The site on dethiobiotin synthetase posed a mixed chemical problem: its helices displayed aromatic and aliphatic side chains among charged ones, beside a short strand with backbone groups available for hydrogen bonding. A binder had to cover the nonpolar surface while accommodating these polar neighbours. All structures and outcomes described here are predictions from a structural model, plausible but unverified by experiment.

Target sequence: MNYETARKLLIDQTITTEENPDALLTRMKQGKPPVPGQITSILLALKVVFEALKDAKTLDRELALALYQLSIKAQQLFAAGRKAGIDWPPLLKEDLLRISLASESIFSGIWQTLAPISLGKL

Starting minibinder, 66 residues: SEELERKLEALEEIYDSLLGRLEDILRKAEKSVSKAAVLFIFRRIARAAFLIPETEEEIAEEEAAQ

Predicted structure:
Amino acid sequence: MNYETARKLLIDQTITTEENPDALLTRMKQGKPPVPGQITSILLALKVVFEALKDAKTLDRELALALYQLSIKAQQLFAAGRKAGIDWPPLLKEDLLRISLASESIFSGIWQTLAPISLGKL
Amino acid sequence: SEELERKLEALEEIYDSLLGRLEDILRKAEKSVSKAAVLFIFRRIARAAFLIPETEEEIAEEEAAQ
Repeated sequence: MNYETARKLLIDQTITTEENPDALLTRMKQGKPPVPGQITSILLALKVVFEALKDAKTLDRELALALYQLSIKAQQLFAAGRKAGIDWPPLLKEDLLRISLASESIFSGIWQTLAPISLGKL
Repeated sequence: SEELERKLEALEEIYDSLLGRLEDILRKAEKSVSKAAVLFIFRRIARAAFLIPETEEEIAEEEAAQ
């Protein structure tokens, strides 16, 4: 997977039009779990973007917005769905945390698999 | 306790304020954004987002102990 394909995949997950009915944010707004392999594809794309941008000082505005939406808005949708009685897959919360860590890694240039928050608990 | 509930409200206000700042940066950018500027705010959002569930758990434990 090249950078252009990974970037488009990530942005497409945040577009909630009828053209992207399986976009992650669309599915979560509907109370639907991610499709099989969707989280894995997002995490792979995040790693591709990380490697491509790790030495850069900036990134394009559209990608930055998509990373914000995948990390923060997705968690807000998860919390809202739990309050509404949606029975999310058992690992979805952990997968969203992995997406947030990968997004932070893109901004920092350092790939982290453990949340700094977890270290702060200790 | 009232102290824990007040702490939770303060954390939620901080979280919402930081989200607003991040959205302003992203919407006002012309073509690209600084990774450092976004990272600074992103980490503070993540810290607040972590502390909110921890504080809710402390409140629940206090109530269960009664």

The binder comprised two helices joined by a loop and a short strand. Each round introduced mutations into the running best, initially the starting design.

## Round 1: Lys35Phe

Lys35, in the binder's second helix, hydrogen-bonded to the backbone of target Leu53, Ala56, Lys57 and Ile106 and lay against Thr58 and Phe107. The predicted grip of the Lys35Phe variant loosened sharply. The binder could no longer be placed reliably, probably because a phenyl ring cannot replace an ammonium group as a donor to backbone carbonyls.

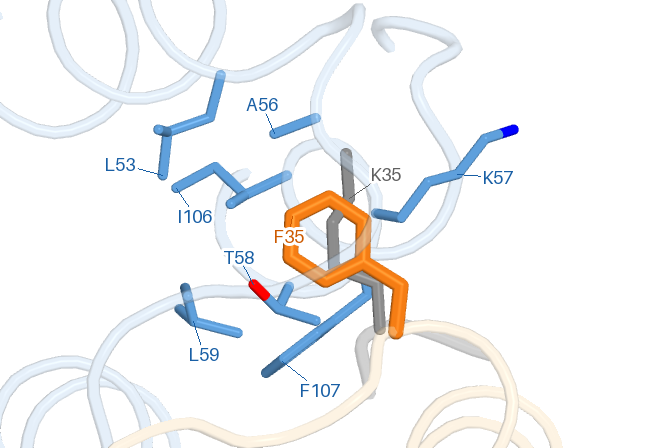
Lys35Phe, with the old side chain gray, the new one orange, and target residues including Leu53, Ala56, Ile106 and Phe107 blue. The close-ups each come from a single predicted structure, whose polar contacts are dashed; the description keeps to bonds found in a majority of the models.

## Round 2: Leu19Val

Leu19, in the binder's first helix, rested on target Tyr68. The Leu19Val variant's modelled grip was much tighter than before, and it became the running best. Valine kept that contact, while binder Glu54 gained a salt bridge to target Arg82, and binder Lys35 replaced Val33 in packing against target Leu59. The shorter side chain may have let the binder seat better.

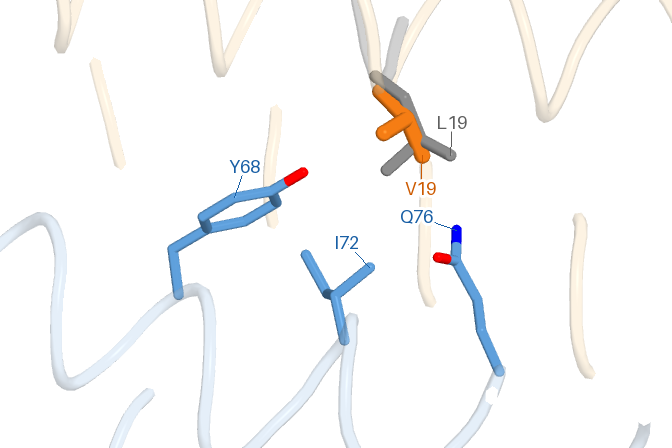
Leu19Val beside target Tyr68, Ile72 and Gln76.

## Round 3: Leu39Ile and Leu51Pro

In the binder's second helix, Leu39 contacted target Phe107 and Ser108, and Leu51 grazed target Lys121. In the Leu39Ile/Leu51Pro variant, predicted recognition was far poorer than in the running best. Ile39 retained both partners, whereas Pro51 had no lasting contact, and the salt bridge to target Arg82 disappeared. Proline may have distorted the helix, although neither mutation was tested alone.

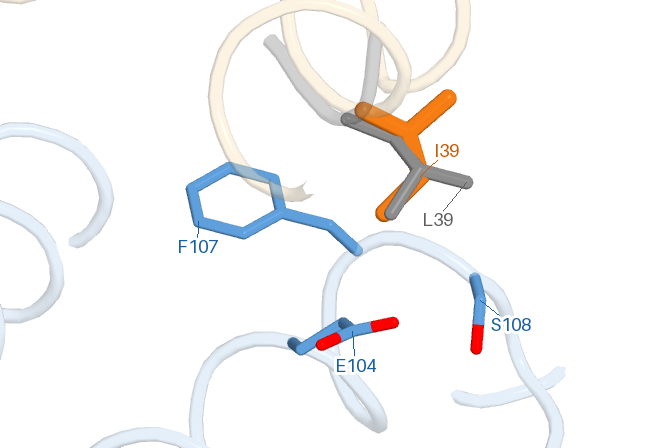
Leu39Ile with target Glu104, Phe107 and Ser108.

## Round 4: Val33Met and Leu51Gln

Val33, in the binder's strand, paired its backbone with that of target Leu59, while Leu51 skimmed target Lys121. The Val33Met/Leu51Gln mutant was expected to bind less avidly than the running best. Met33 kept the pairing and reached target Arg61 and Ala64, and Gln51 remained marginal. However, binder Lys35 lost packing against target Ala56 and Leu59, and the bridge to target Arg82 broke, suggesting that the pair shifted the binder unfavorably.

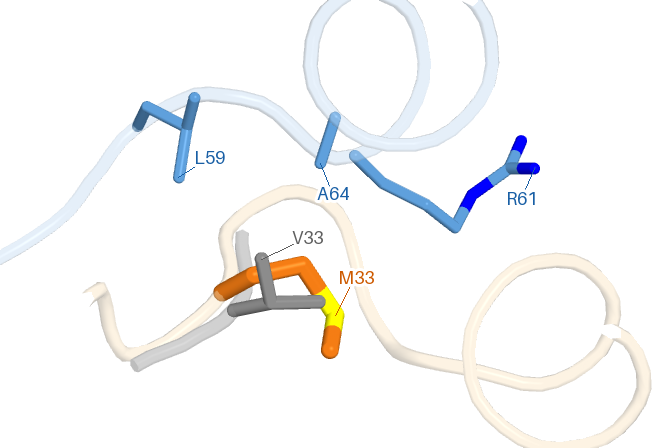
Val33Met near target Leu59, Arg61 and Ala64.

## Round 5: Val19Ala

Binder Val19 sat against target Tyr68. Val19Ala was evaluated for its effect on binding, and the prediction was strongly unfavorable. Alanine only brushed target Tyr68, Ile72 and Gln76. Together with round 2, this suggested a narrow size preference, with leucine too bulky and alanine too small to fill the space.

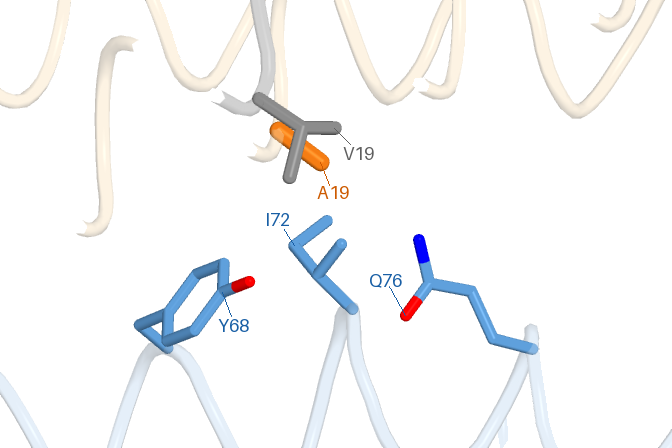
Val19Ala with target Tyr68, Ile72 and Gln76.

## Round 6: Ser34Gln and Leu39Tyr

Ser34, in the binder's strand, lightly touched target Lys57 and Thr58, and Leu39 lay on target Phe107 and Ser108. The computed grip of the Ser34Gln/Leu39Tyr variant loosened. Gln34 stayed peripheral, while Tyr39 added packing against target Glu104 and binder Arg43 lost it. The larger ring may have crowded the arginine, but the two mutations' effects could not be separated.

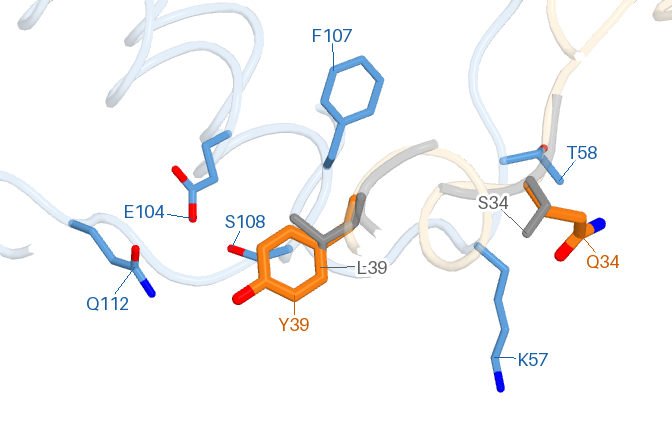
Leu39Tyr and Ser34Gln with target Lys57, Thr58, Glu104, Phe107 and Ser108.

## Round 7: Leu22Tyr

Leu22, in the binder's first helix, also contacted target Tyr68. The Leu22Tyr variant's predicted grip was looser than before. Tyrosine kept that contact and hydrogen-bonded to the backbone of target Ala64, but binder Glu23 lost its interactions with target Tyr68 and Lys73. The new bond apparently did not repay the disturbance next door.

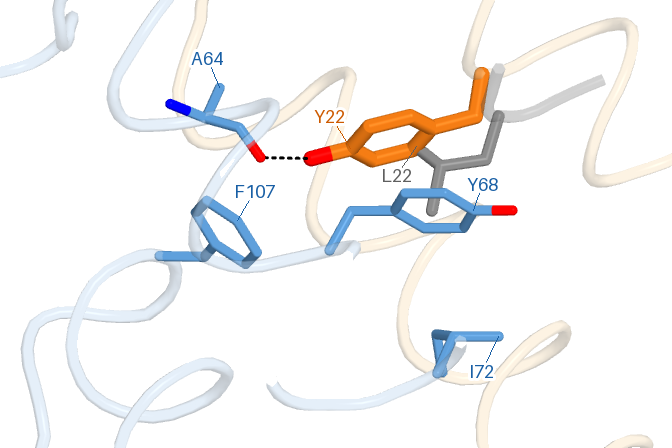
Leu22Tyr among target Ala64, Tyr68, Ile72 and Phe107.

## Round 8: Ile52Gln

Ile52, in the binder's second helix, made only glancing contact with target Lys121. In the Ile52Gln variant, modelled recognition was poorer than in the running best. Glutamine found no stable partner, the bridge to target Arg82 was lost, and binder Lys35 left target Leu59. The local contacts did not readily explain the result.

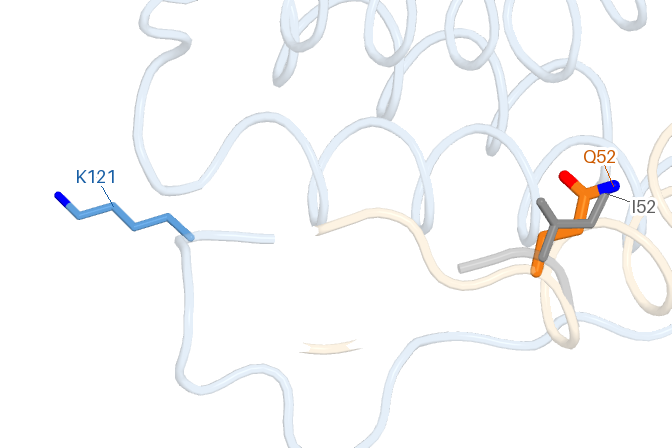
Ile52Gln near target Lys121.

## Round 9: Ala46Leu and Glu54Arg

In the binder's second helix, Ala46 had no consistent partner, and Glu54 formed the salt bridge with target Arg82. The Ala46Leu/Glu54Arg mutant was expected to bind more avidly than the running best, and both mutations were carried forward. Leu46 reached target Ser100, while Arg54 made no lasting contact. Added packing may have outweighed the lost bridge, although neither mutation could be credited alone.

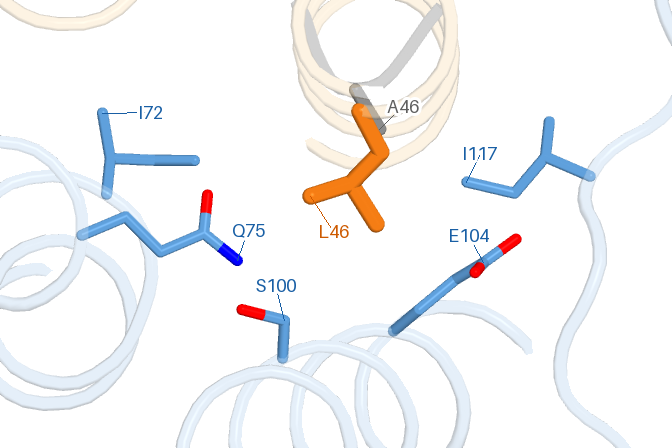
Ala46Leu with target Ile72, Gln75, Ser100 and Glu104.

## Round 10: Glu23Trp

Glu23, in the binder's first helix, lay against target Tyr68, hydrogen-bonded to it and formed a salt bridge with target Lys73. When Glu23Trp was evaluated, the predicted effect on binding was unfavorable. Tryptophan contacted target Leu65 instead, probably a poor exchange for the carboxylate's polar interactions.

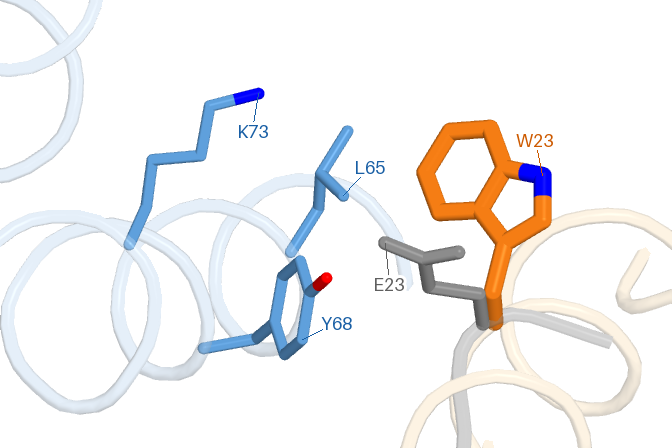
Glu23Trp beside target Leu65, Tyr68 and Lys73.

## Round 11: Leu26Ser and Leu46Ile

Leu26, in the binder's first helix, covered target Ala64, Leu65 and Tyr68 and made a backbone hydrogen bond to target Arg61; binder Leu46 met target Ser100. The modelled grip of the Leu26Ser/Leu46Ile variant loosened greatly. Ile46 kept its partner, but Ser26 retained only the backbone bond. Lost hydrophobic packing at position 26 was a likely cause, though not one tested in isolation.

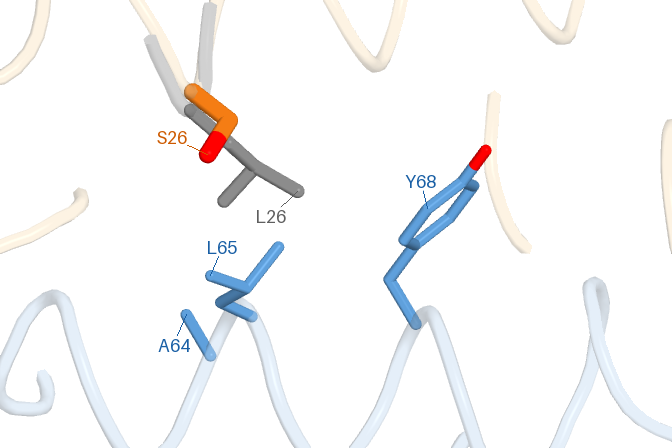
Leu26Ser with target Ala64, Leu65 and Tyr68.

## Round 12: Val33Gly

Binder Val33 held target Leu59 through a backbone hydrogen bond. The Val33Gly variant's predicted grip was far looser than before, and no dependable bound arrangement emerged. Glycine can form the same bond, so its flexibility may have undone a strand that β-branched valine supported.

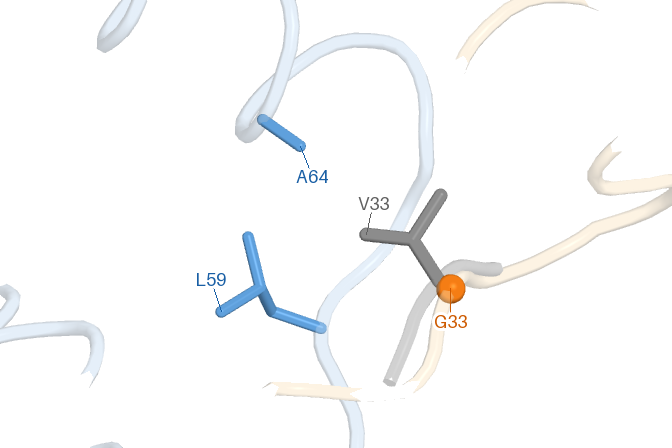
Val33Gly near target Leu59 and Ala64.

## Round 13: Glu23Phe

Binder Glu23 still engaged target Tyr68 and Lys73. In the Glu23Phe variant, computed recognition was poorer than in the running best. Phenylalanine lay against target Leu65 and Tyr68 but offered neither a hydrogen bond nor a charge. As with tryptophan, aromatic packing seemed an inadequate substitute.

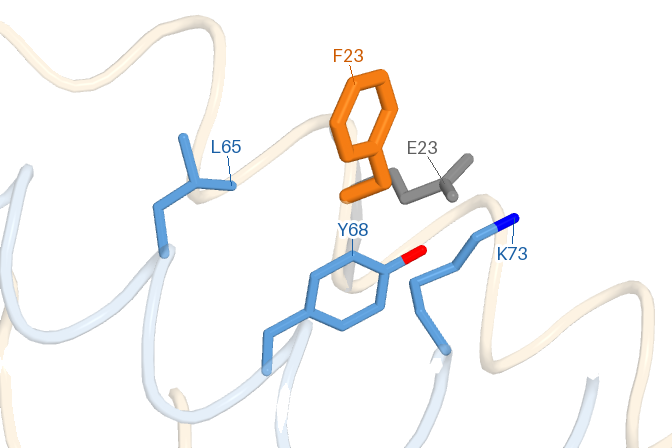
Glu23Phe with target Leu65, Tyr68 and Lys73.

## Round 14: Pro53Glu

Pro53, in the binder's second helix, had no persistent target contact. The Pro53Glu mutant was expected to bind more avidly and became the running best. Glutamate formed a salt bridge with target Lys93. This charge pairing probably helped, and removing proline may also have steadied the helix.

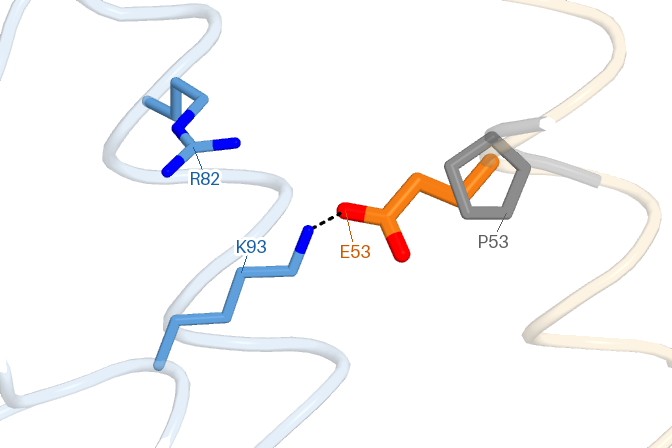
Pro53Glu near target Arg82 and Lys93.

## Round 15: Ser32Val

Ser32, in the binder's strand, skirted target Thr58 through Arg61. Ser32Val was evaluated for its effect on binding, and the prediction was roughly neutral, so serine stayed. Valine settled against target Thr58 and Leu59, but these contacts evidently added little.

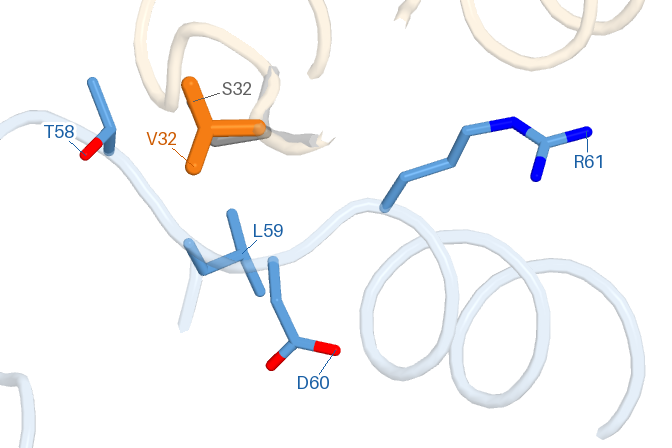
Ser32Val alongside target Thr58, Leu59, Asp60 and Arg61.

## Round 16: Arg47Thr

Arg47, in the binder's second helix, leaned on target Leu122. The predicted grip of the Arg47Thr variant neither tightened nor loosened appreciably, and arginine was retained. Threonine contacted target Gly120 and Leu122, suggesting that the positive charge was dispensable.

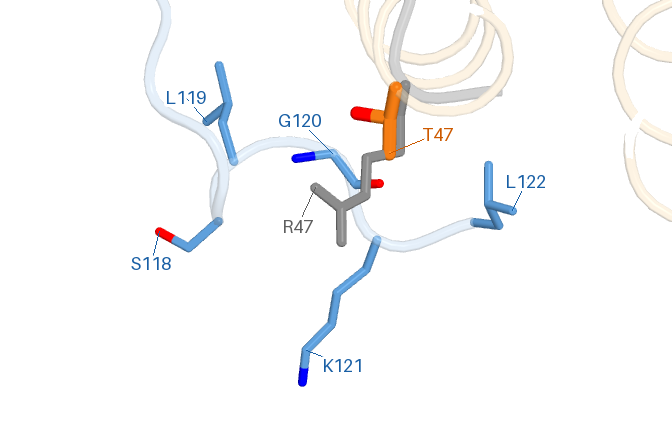
Arg47Thr beside target Ser118 through Leu122.

## The best design and what the target favors

The overall best design combined Leu19Val, Ala46Leu, Pro53Glu and Glu54Arg. Its interface was modelled with confidence, and it was predicted to bind far better than the start.

Final sequence: SEELERKLEALEEIYDSLVGRLEDILRKAEKSVSKAAVLFIFRRILRAAFLIERTEEEIAEEEAAQ

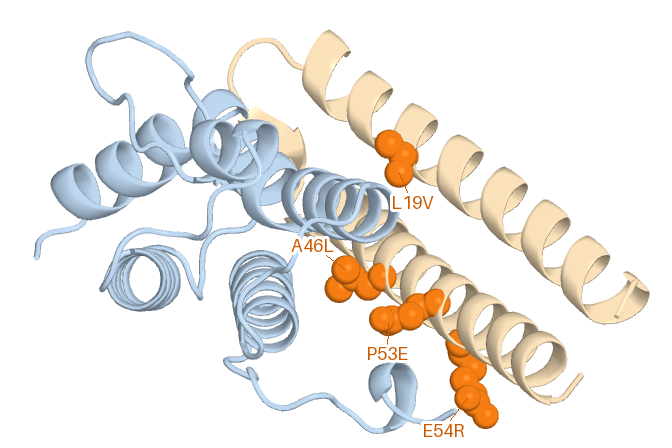
The final complex, with the target pale blue, the binder pale orange and side chains that differ from the start as orange spheres.

On the binder's first helix, the predictions favored closely fitted side chains around target Tyr68: valine at 19, leucine at 22 and probably at 26, and glutamate at 23, which also paired with target Lys73. In and just beyond the strand, they favored valine at 33 for pairing with target Leu59 and lysine at 35 for bonding to the target's backbone.

Along the second helix, binder Val38, Leu39, Phe42 and Ile45 covered the patch containing target Phe107 and Ile72, and Arg43 paired with target Glu104, although none was varied alone. The predictions also favored leucine at 46 together with arginine at 54, and glutamate at 53 facing target Lys93. Positions 32 and 47 each tolerated a substitution.

The predictions disfavored aromatic rings at 22, 23 and 35, alanine at 19, glycine at 33 and glutamine at 52, and less certainly serine at 26 and proline within the second helix. New contacts generally failed to compensate when they displaced the interactions of binder Glu23 or Lys35.